# Recognition of a bacterial carrier domain by a nanobody

A surface that mixes nonpolar side chains with carboxylates sets a binder two tasks. Covering the nonpolar groups releases water and is generally favorable, but covering a carboxylate is costly unless a polar partner replaces the water it loses. The site considered here, on a bacterial carrier domain-containing protein, is such a surface: leucines, valines, a methionine and an isoleucine lie among serines and aspartates.

Target sequence: MNTAASVKEILIDVLQLSSDVEFDEETPLLGAIPEFDSMAVVTVLTSIEDTFGVEVDDDEISADIFETFGALCAFVETKV

Starting nanobody (VHH): QVQLQESGGGLVQPGGSLRLSCAASGFRIGLFTVSWVRQAPGEGREWVSSIIPLLGEIYYADSVKGRFTIARDNVKNTLYLLMDSLKSDDTAVYYCARADEFRPGAELDYWGQGTQVTVSS

The two are predicted to dock like this:
């Protein structure tokens, strides 16, 4: 499973972005994408849990993991 | 089911202090903008304070800045408003409410039932 590809697809789907959107490690997420609100955060986390077969606890969640695309992917890599 | 329940209101003399609580259920308080809003009899609603825990941001209305402190306890999933130096103008029903957007002026989608604060000599 390609973590970056899967996380990209989740973000595109939840945030209703164009499939042509480019993501790199430094692409900002939280605070940069207006659609990325609290419900989107919850939905992205749920989709990650389902897609990767992992569980994310409340104490693991911080602004840091949603700062950039690279940070989110790195966080997911720690769970697989 | 999303629920918010305020408590801790009461009658207090000017200059006094109160701590309001807002117990949240059905959502993780740390992932949402949560606000205190008050309404005096016969008046519109007045935003008091907001916390955006995921962004580490806290905001206060000018009318309460320096006197009120918003806080939260993720373990108890509870929001607090610590009120000091209370004035008669602070008399109102105090509500806690949740917004989905990460900003202090966001539309508040879920509301508690309110707790009465009365400041009188």
């Amino acid at each position: 499973m390609n973590t970056a590809a899967s996380v990209k697809e989740i973000l595109i789907d939840v945030l209703q972005l164009s499939s042509d959107v480019e993501f790199d490690e430094e692409t900002p997420l939280l605070g940069a994408i207006p659609e990325f609100d609290s419900m989107a955060v919850v939905t992205v986390l749920t989709s990650i849990e389902d897609t990767f077969g992992v569980e994310v606890d409340d104490d693991e969640i911080s602004a840091d993991i949603f700062e950039t695309f690279g940070a989110l992917c790195a966080f997911v890599e720690t769970k697989v | 089911q999303v629920q918010l329940q305020e408590s801790g209101g009461g009658l207090v003399q000017p200059g006094g202090s109160l701590r309001l609580s807002c117990a949240a259920s059905g959502f993780r308080i740390g992932l949402f903008t949560v606000s205190w809003v008050r309404q005096a009899p016969g008046e519109g609603r007045e935003w008091v304070s907001s916390i955006i825990p995921l962004l580490g941001e806290i905001y206060y209305a000018d009318s309460v800045k320096g006197r009120f402190t918003i806080a939260r306890d993720n373990v108890k999933n509870t929001l607090y408003l610590l009120m000091d130096s209370l004035k008669s103008d602070d008399t109102a029903v105090y509500y806690c409410a949740r917004a989905d957007e990460f900003r202090p002026g966001a539309e508040l989608d879920y509301w508690g039932q309110g707790t009465q604060v009365t400041v009188s000599s």

Numbering runs sequentially along each chain and follows no antibody scheme. Every structure, and every gain or loss described, is a computed estimate rather than a measurement.

In the starting binder's CDR1, Arg28 forms a salt bridge with target Asp58, Leu31 rests against Ile61, and Phe32 covers Ser38, Met39 and Val42. From CDR2, Leu54 and Leu55 meet target Leu30, while Asp100 and Phe102 of CDR3 gather around target Ser38. Each candidate carries mutations in the binder and is compared with the template, the best design so far, which at first is this starting nanobody.

## Candidate 1

With Leu31Tyr + Asp100Asn, predicted affinity increases greatly. In CDR1, Tyr31 keeps the leucine's contact with target Ile61 and its backbone hydrogen bond to Ser38. It also spreads over Val41, Val42 and Leu45 and hydrogen-bonds to Asp58. Binder Arg28 stops packing against that aspartate but retains its salt bridge.

In CDR3, Asn100 preserves the backbone hydrogen bonds to target Ser38 and adds bonds to Asp37 and the Met39 backbone. A neutral amide plausibly suits this acidic neighborhood better than a carboxylate does. The individual contributions are unresolved, and both mutations enter the template.

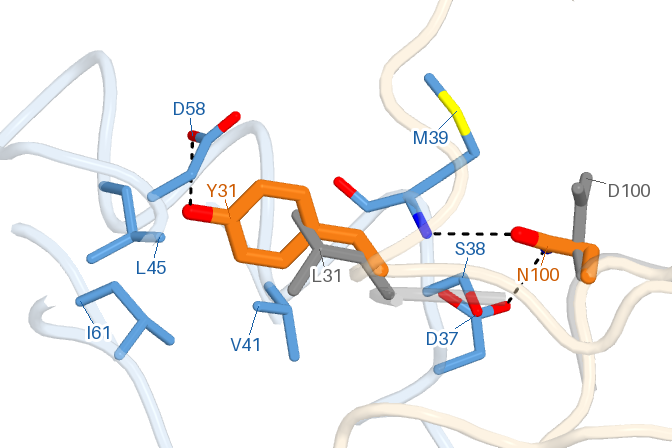
Leu31Tyr + Asp100Asn, with old side chains gray, new ones orange, and target residues, including Asp37, Met39, Val41, Leu45 and Asp58, blue. Here and below, any dashes link polar atoms that lie close in one sampled model; the text counts only contacts that most of the models share.

## Candidate 2

Leu55Ile + Pro104Val is much less likely to bind, by the model. Leu55 in CDR2 only grazes target Leu30 and Ala63, and Pro104 in CDR3 makes no lasting contact, yet the variant cannot be placed reliably on the target. The contacts do not explain this; altered loop conformation is one possibility.

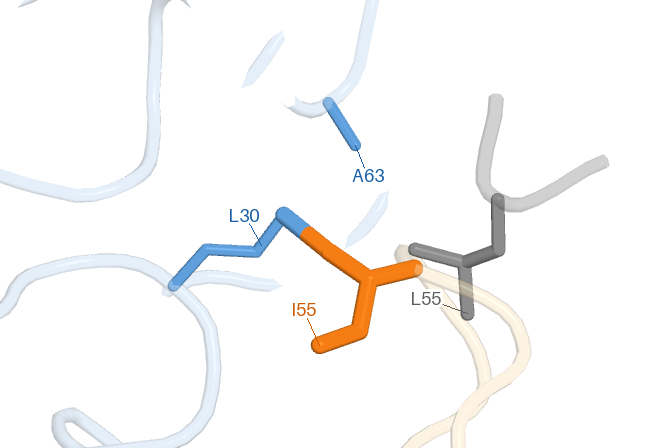
Leu55Ile beside target Leu30 and Ala63.

## Candidate 3

Arg28Lys + Leu55Ile is expected to be a far weaker binder. No dependable complex emerges. Lysine keeps the charge that binder Arg28 offers target Asp58, but it is shorter and lacks the flat guanidinium group that pairs well with a carboxylate. Since Leu55Ile also occurs in the previous candidate, the branched isoleucine could equally be responsible.

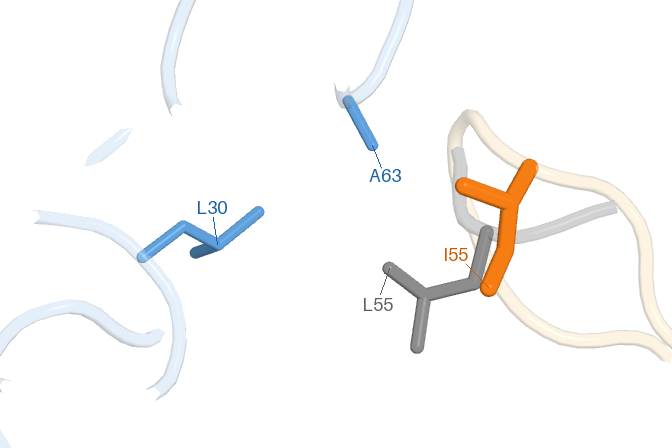
Leu55Ile, superimposed on the template's pose, near target Leu30 and Ala63.

## Candidate 4

Predicted affinity decreases sharply with Gly30His + Arg103Tyr. Neither Gly30 in CDR1 nor Arg103 in CDR3 touches the target consistently, and the variant's binding mode is uncertain. No lost contact accounts for the result, although removing a positive charge might matter against an acidic target.

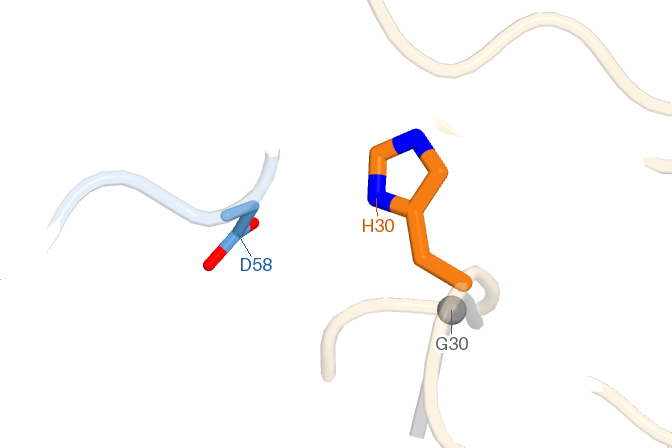
Gly30His, laid onto the template's pose, with target Asp58.

## Candidate 5

Tyr31Leu + Arg103Tyr makes binding much less likely in the model. The variant has no well-defined orientation. A leucine at binder position 31 cannot supply the tyrosine's hydrogen bond to target Asp58, and probably covers less of Val41, Val42 and Leu45. Arg103Tyr, shared with candidate 4, may also contribute.

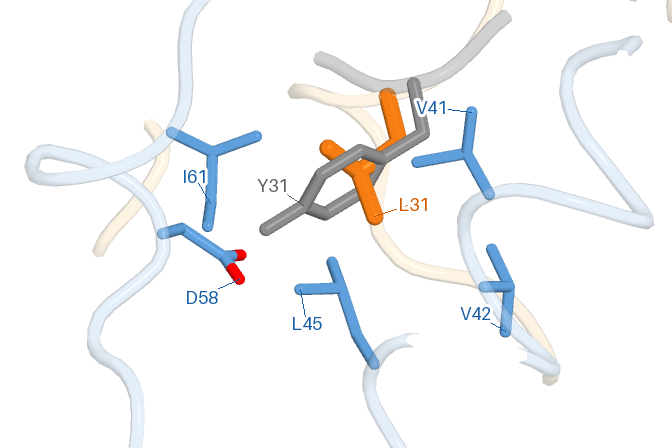
Tyr31Leu among target Val41, Val42, Leu45, Asp58 and Ile61.

## Candidate 6

For Thr33Val + Phe102Ser, the expectation is a much weaker binder. In the template, Phe102 of CDR3 lies against target Leu30, Asp37, Ser38 and Val41, whereas Thr33 of CDR1 merely brushes Ser38. Serine is too small and polar to replace the ring, which may be why no convincing complex is predicted.

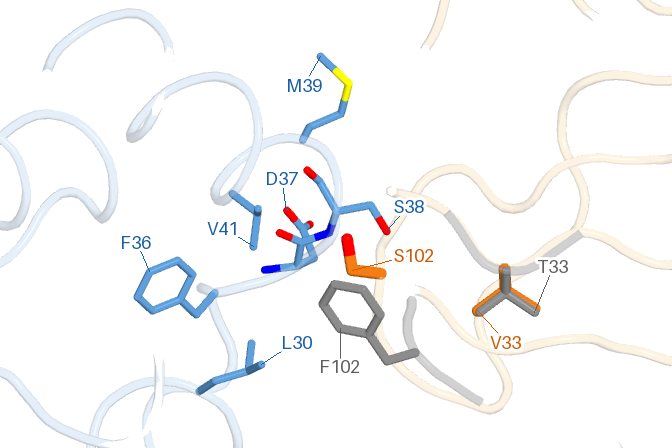
Thr33Val + Phe102Ser, overlaid on the template's pose, around target Leu30, Asp37, Ser38 and Val41.

## Candidate 7

Arg28Glu + Asn100His causes a large decrease in predicted affinity. Glutamate puts a negative charge where the binder's arginine pairs with target Asp58. Histidine substitutes a bulkier ring for the asparagine fitted against target Asp37, Ser38 and Met39. Repulsion and poor fit are both plausible, but the variant's geometry is too uncertain to confirm either.

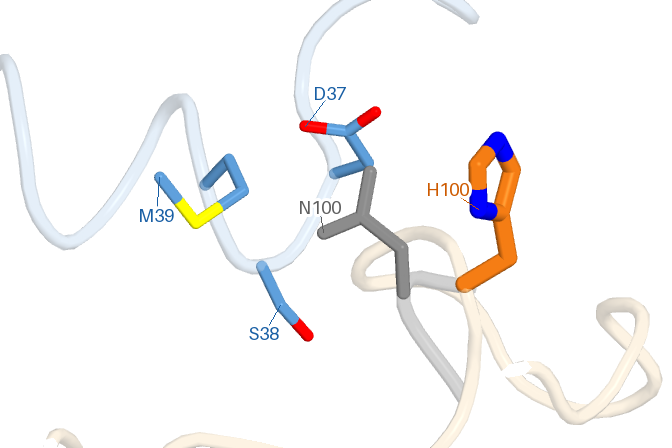
Asn100His, placed on the template's pose, beside target Asp37, Ser38 and Met39.

## Candidate 8

By the model, Tyr31Ala + Phe102Tyr is far less likely to bind. It finds no settled position on the target. Alanine removes the CDR1 ring that spans target Val41, Val42 and Leu45, along with the hydroxyl that reaches Asp58. The new CDR3 tyrosine may add a further cost by bringing a hydroxyl into the partly nonpolar surroundings of target Leu30 and Val41.

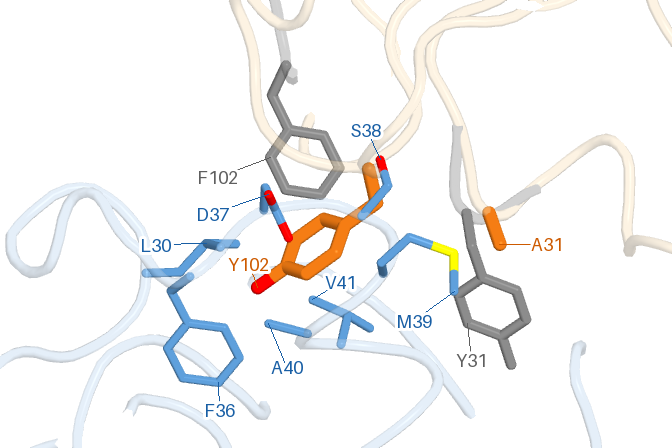
Tyr31Ala + Phe102Tyr, superimposed on the template's pose, with target Leu30 and Phe36 through Val41.

## Candidate 9

Arg28Ala + Leu54Ser is expected to bind much more weakly. Alanine cannot form the salt bridge to target Asp58. In CDR2, Leu54 lies against target Ser62 and Ala63 and shares a backbone hydrogen bond with the latter. Serine could in principle keep that bond, but offers little nonpolar surface. Either loss might explain the absence of a reliable complex.

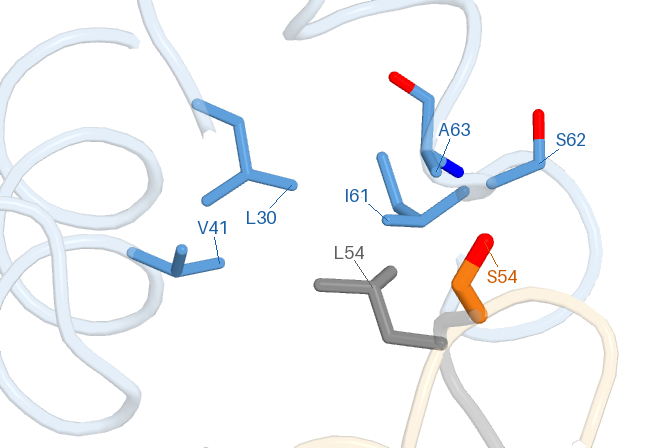
Leu54Ser, laid onto the template's pose, near target Val41, Ser62 and Ala63.

## Candidate 10

With Asn100Gln + Phe102Arg, predicted affinity decreases steeply. Both mutations fall in CDR3, and the resulting arrangement is unresolved. Glutamine retains the amide, but its extra methylene may carry it out of register with target Asp37 and Met39. Arginine might attract Asp37, yet seems a poor substitute for a phenyl ring against target Leu30 and Val41.

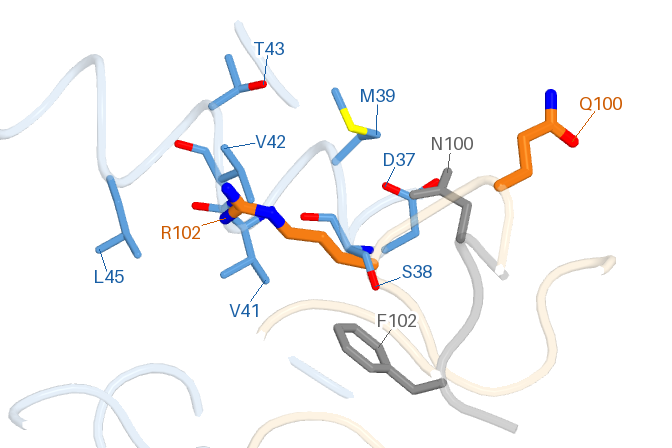
Asn100Gln + Phe102Arg, overlaid on the template's pose, with target Asp37, Ser38, Met39 and Val41.

## Candidate 11

Gly30Phe + Glu101Lys is expected to be a far stronger binder. Neither original residue has a steady partner on the target. Phe30 in CDR1 now rests on target Ile61, a contact that the neighboring Tyr31 relinquishes. Lys101 in CDR3 forms a salt bridge with target Asp37 and a hydrogen bond to the Pro34 backbone.

The likely benefits are added nonpolar burial and a complementary charge in place of a like one, though their shares cannot be separated. This candidate becomes the template, with Tyr31 and Asn100 retained.

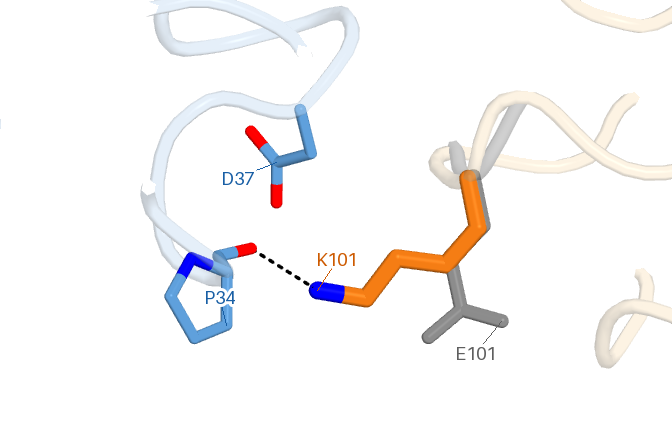
Glu101Lys beside target Pro34 and Asp37.

## Candidate 12

Phe30His + Pro104Val is much less likely than the new template to bind, by the model. No trustworthy complex results. Histidine is more polar than phenylalanine and probably a poorer partner for target Ile61. Binder Pro104 still lacks a persistent contact, so any cost of replacing it presumably arises through the shape of CDR3.

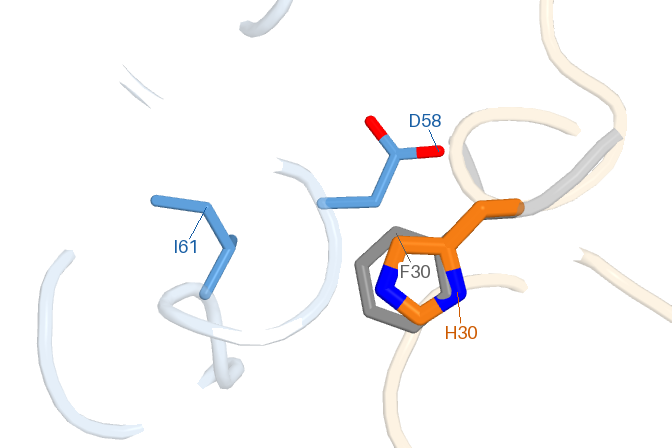
Phe30His, placed on the template's pose, near target Asp58 and Ile61.

## Candidate 13

A large decrease in predicted affinity follows Phe30Ile + Asn100Asp. Binder Ile30 still touches target Ile61. Asp100 keeps the backbone bonds to target Ser38 but loses the hydrogen bonds and packing with Asp37 and Met39, suggesting that the amide matters, although this pair does not isolate it. Elsewhere, binder Arg28 and Leu55 gain packing against target Asp58 and Leu30 respectively, while Leu54 withdraws from target Ala63.

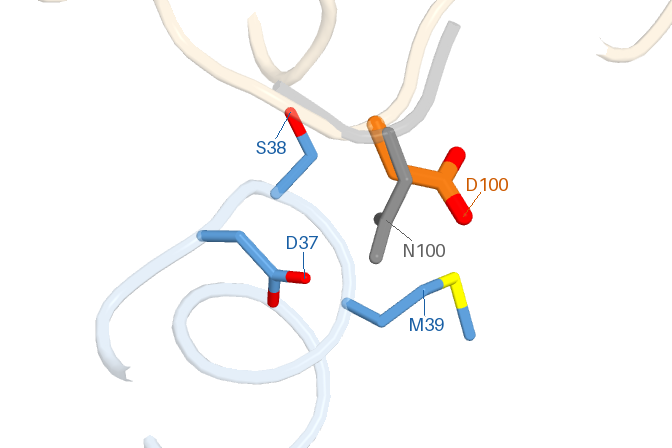
Asn100Asp with target Asp37, Ser38 and Met39.

## Candidate 14

Phe32Ser + Leu55Tyr yields what is expected to be a much weaker binder. Serine removes the CDR1 ring covering target Ser38, Met39 and Val42, and tyrosine adds bulk where CDR2 only skims target Leu30 and Ala63. Lost burial is a reasonable explanation, but without a credible bound structure, crowding cannot be excluded.

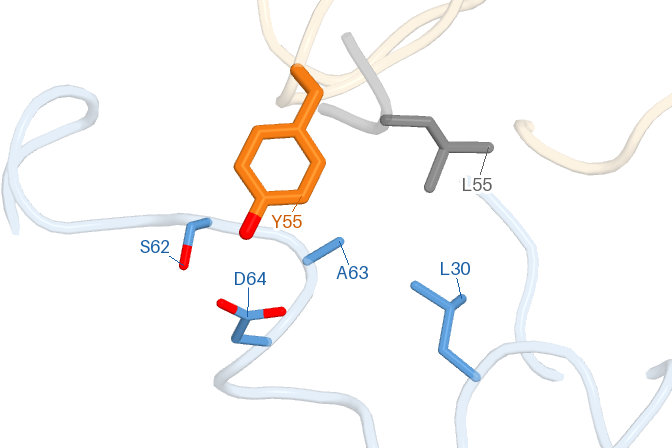
Leu55Tyr, superimposed on the template's pose, near target Leu30, Ser62, Ala63 and Asp64.

## Candidate 15

The model makes Arg28Leu + Leu54Met far less likely to bind. It leaves the variant's placement in doubt. Leucine has no charge to offer target Asp58. Methionine remains nonpolar, but is longer and more flexible than binder Leu54 and may fit less well against target Val41, Ser62 and Ala63.

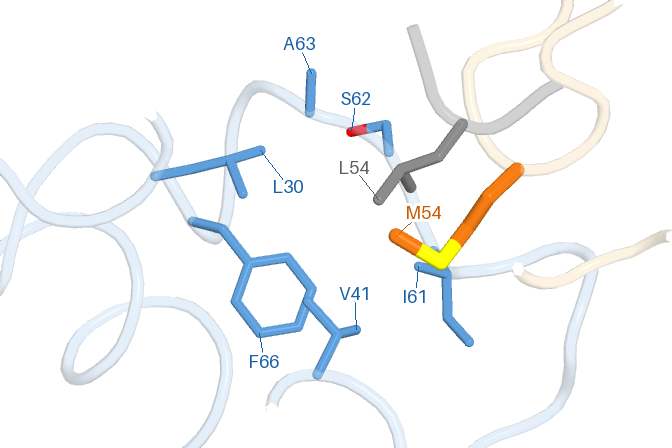
Leu54Met among target Leu30, Val41, Ser62, Ala63 and Phe66.

## Candidate 16

Predicted affinity decreases greatly for Phe30Asp + Asn100Ile. Each mutation inverts the local chemistry: a carboxylate replaces the ring beside target Ile61, and a hydrocarbon replaces the amide beside target Asp37 and Met39. No clear binding mode appears, as either mismatch might lead one to expect.

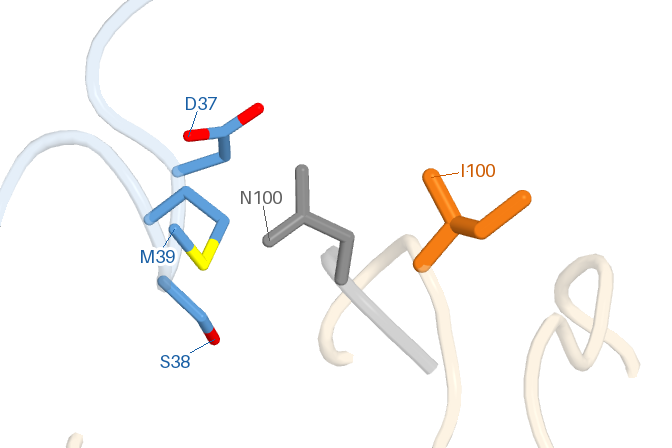
Asn100Ile, laid onto the template's pose, with target Asp37, Ser38 and Met39.

## Candidate 17

Tyr31Leu + Asn100Asp, which reverses the mutations of candidate 1, is expected to bind far more weakly. Leu31 keeps target Val42 and the backbone bond to Ser38 but loses Val41, Leu45 and Asp58. Asp100 also holds Ser38, but now sets its charge close to that of target Asp37. Binder Arg28 gains packing on Asp58, and Leu54 loses target Val41. The binder's Phe30 and Lys101 apparently cannot compensate for the reversal.

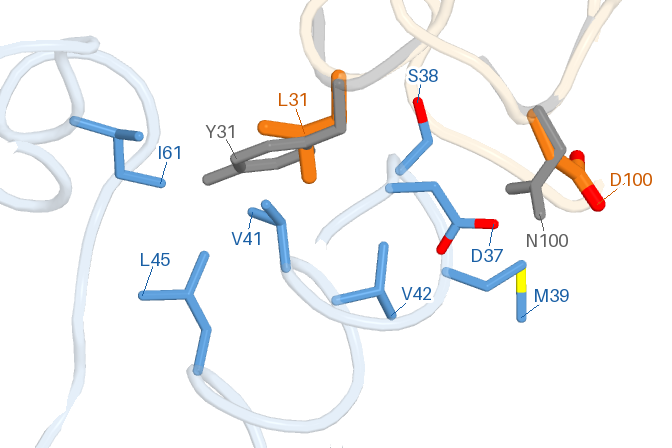
Tyr31Leu + Asn100Asp with target Asp37, Ser38, Val41, Val42 and Leu45.

## Candidate 18

With Phe30Ile + Tyr31Leu, modelled binding becomes much less likely. Ile30 maintains contact with target Ile61, and Leu31 reaches Leu45 and Ile61 while keeping its backbone bond to Ser38. The tyrosine's contacts with target Val41, Val42 and Asp58 disappear. In CDR2, Leu55 gains target Leu30 and Leu54 loses Ala63. Together, the aliphatic replacements seem to cover this surface less effectively than the aromatic pair.

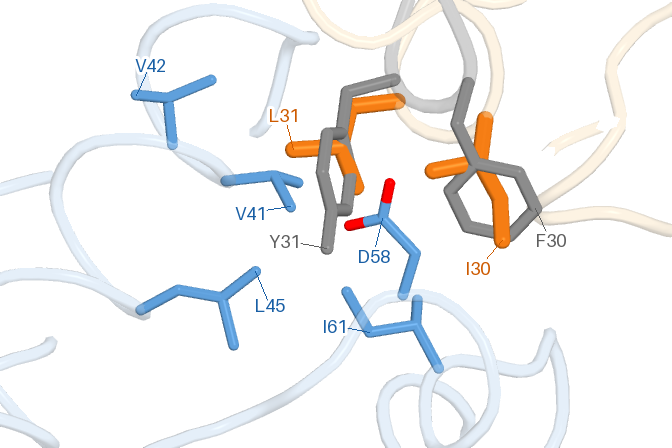
Phe30Ile + Tyr31Leu beside target Val41, Val42, Leu45, Asp58 and Ile61.

## Candidate 19

Arg28Ile + Tyr31Leu decreases predicted affinity by a wide margin. In the template, target Asp58 receives a salt bridge from Arg28 and a hydrogen bond from Tyr31, and neither replacement side chain can serve as a polar partner. That loss, together with reduced cover of the nearby helix, may explain why the variant has no reliable placement.

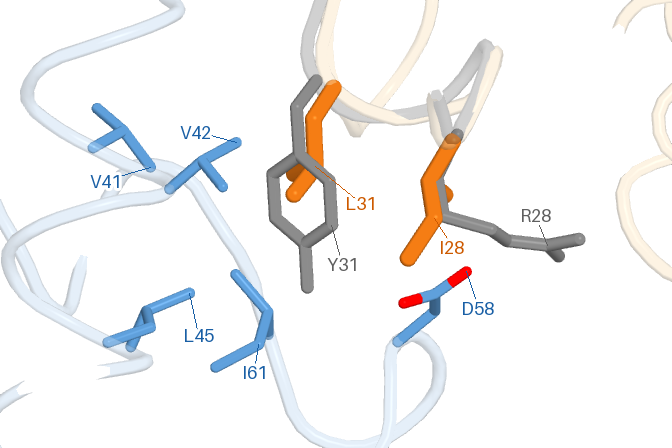
Arg28Ile + Tyr31Leu, overlaid on the template's pose, with target Val41, Val42, Leu45, Asp58 and Ile61.

## The resulting design and the site's preferences

The best design is candidate 11, which differs from the start by Gly30Phe + Leu31Tyr + Asp100Asn + Glu101Lys. It is expected to be a far stronger binder than the starting nanobody, and its interface is predicted with confidence.

Final sequence: QVQLQESGGGLVQPGGSLRLSCAASGFRIFYFTVSWVRQAPGEGREWVSSIIPLLGEIYYADSVKGRFTIARDNVKNTLYLLMDSLKSDDTAVYYCARANKFRPGAELDYWGQGTQVTVSS

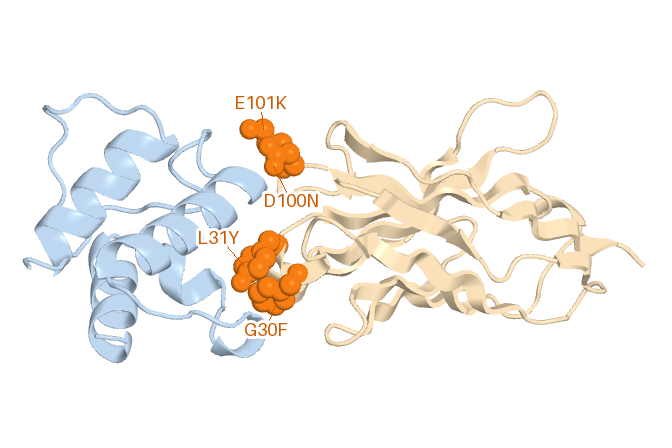
The final complex, with the target pale blue, the binder pale orange, and side chains that differ from the start as orange spheres.

Because the mutations come in pairs, preferences at single positions remain inferences. In CDR1, the predictions favor a run of aromatic residues: Phe30 on target Ile61, Tyr31 across Val41, Val42 and Leu45, and Phe32 over Ser38, Met39 and Val42. Leu54 in CDR2 and Phe102 in CDR3 complete the nonpolar cover around target Val41.

They also favor both a cation and a neutral hydrogen-bond donor for each of the site's aspartates. Binder Arg28 and Tyr31 serve target Asp58, while Lys101 and the compact amide of Asn100 serve target Asp37. Backbone hydrogen bonds from binder positions 31 and 100 anchor target Ser38.

The predictions disfavor designs that put acidic residues near these aspartates, shrink the aromatic side chains or make them more polar, or replace Arg28 or Asn100, even with close relatives. Binder Leu55, Arg103 and Pro104 also merit caution: they make little direct contact, yet every candidate that alters one of them is predicted to bind far more weakly.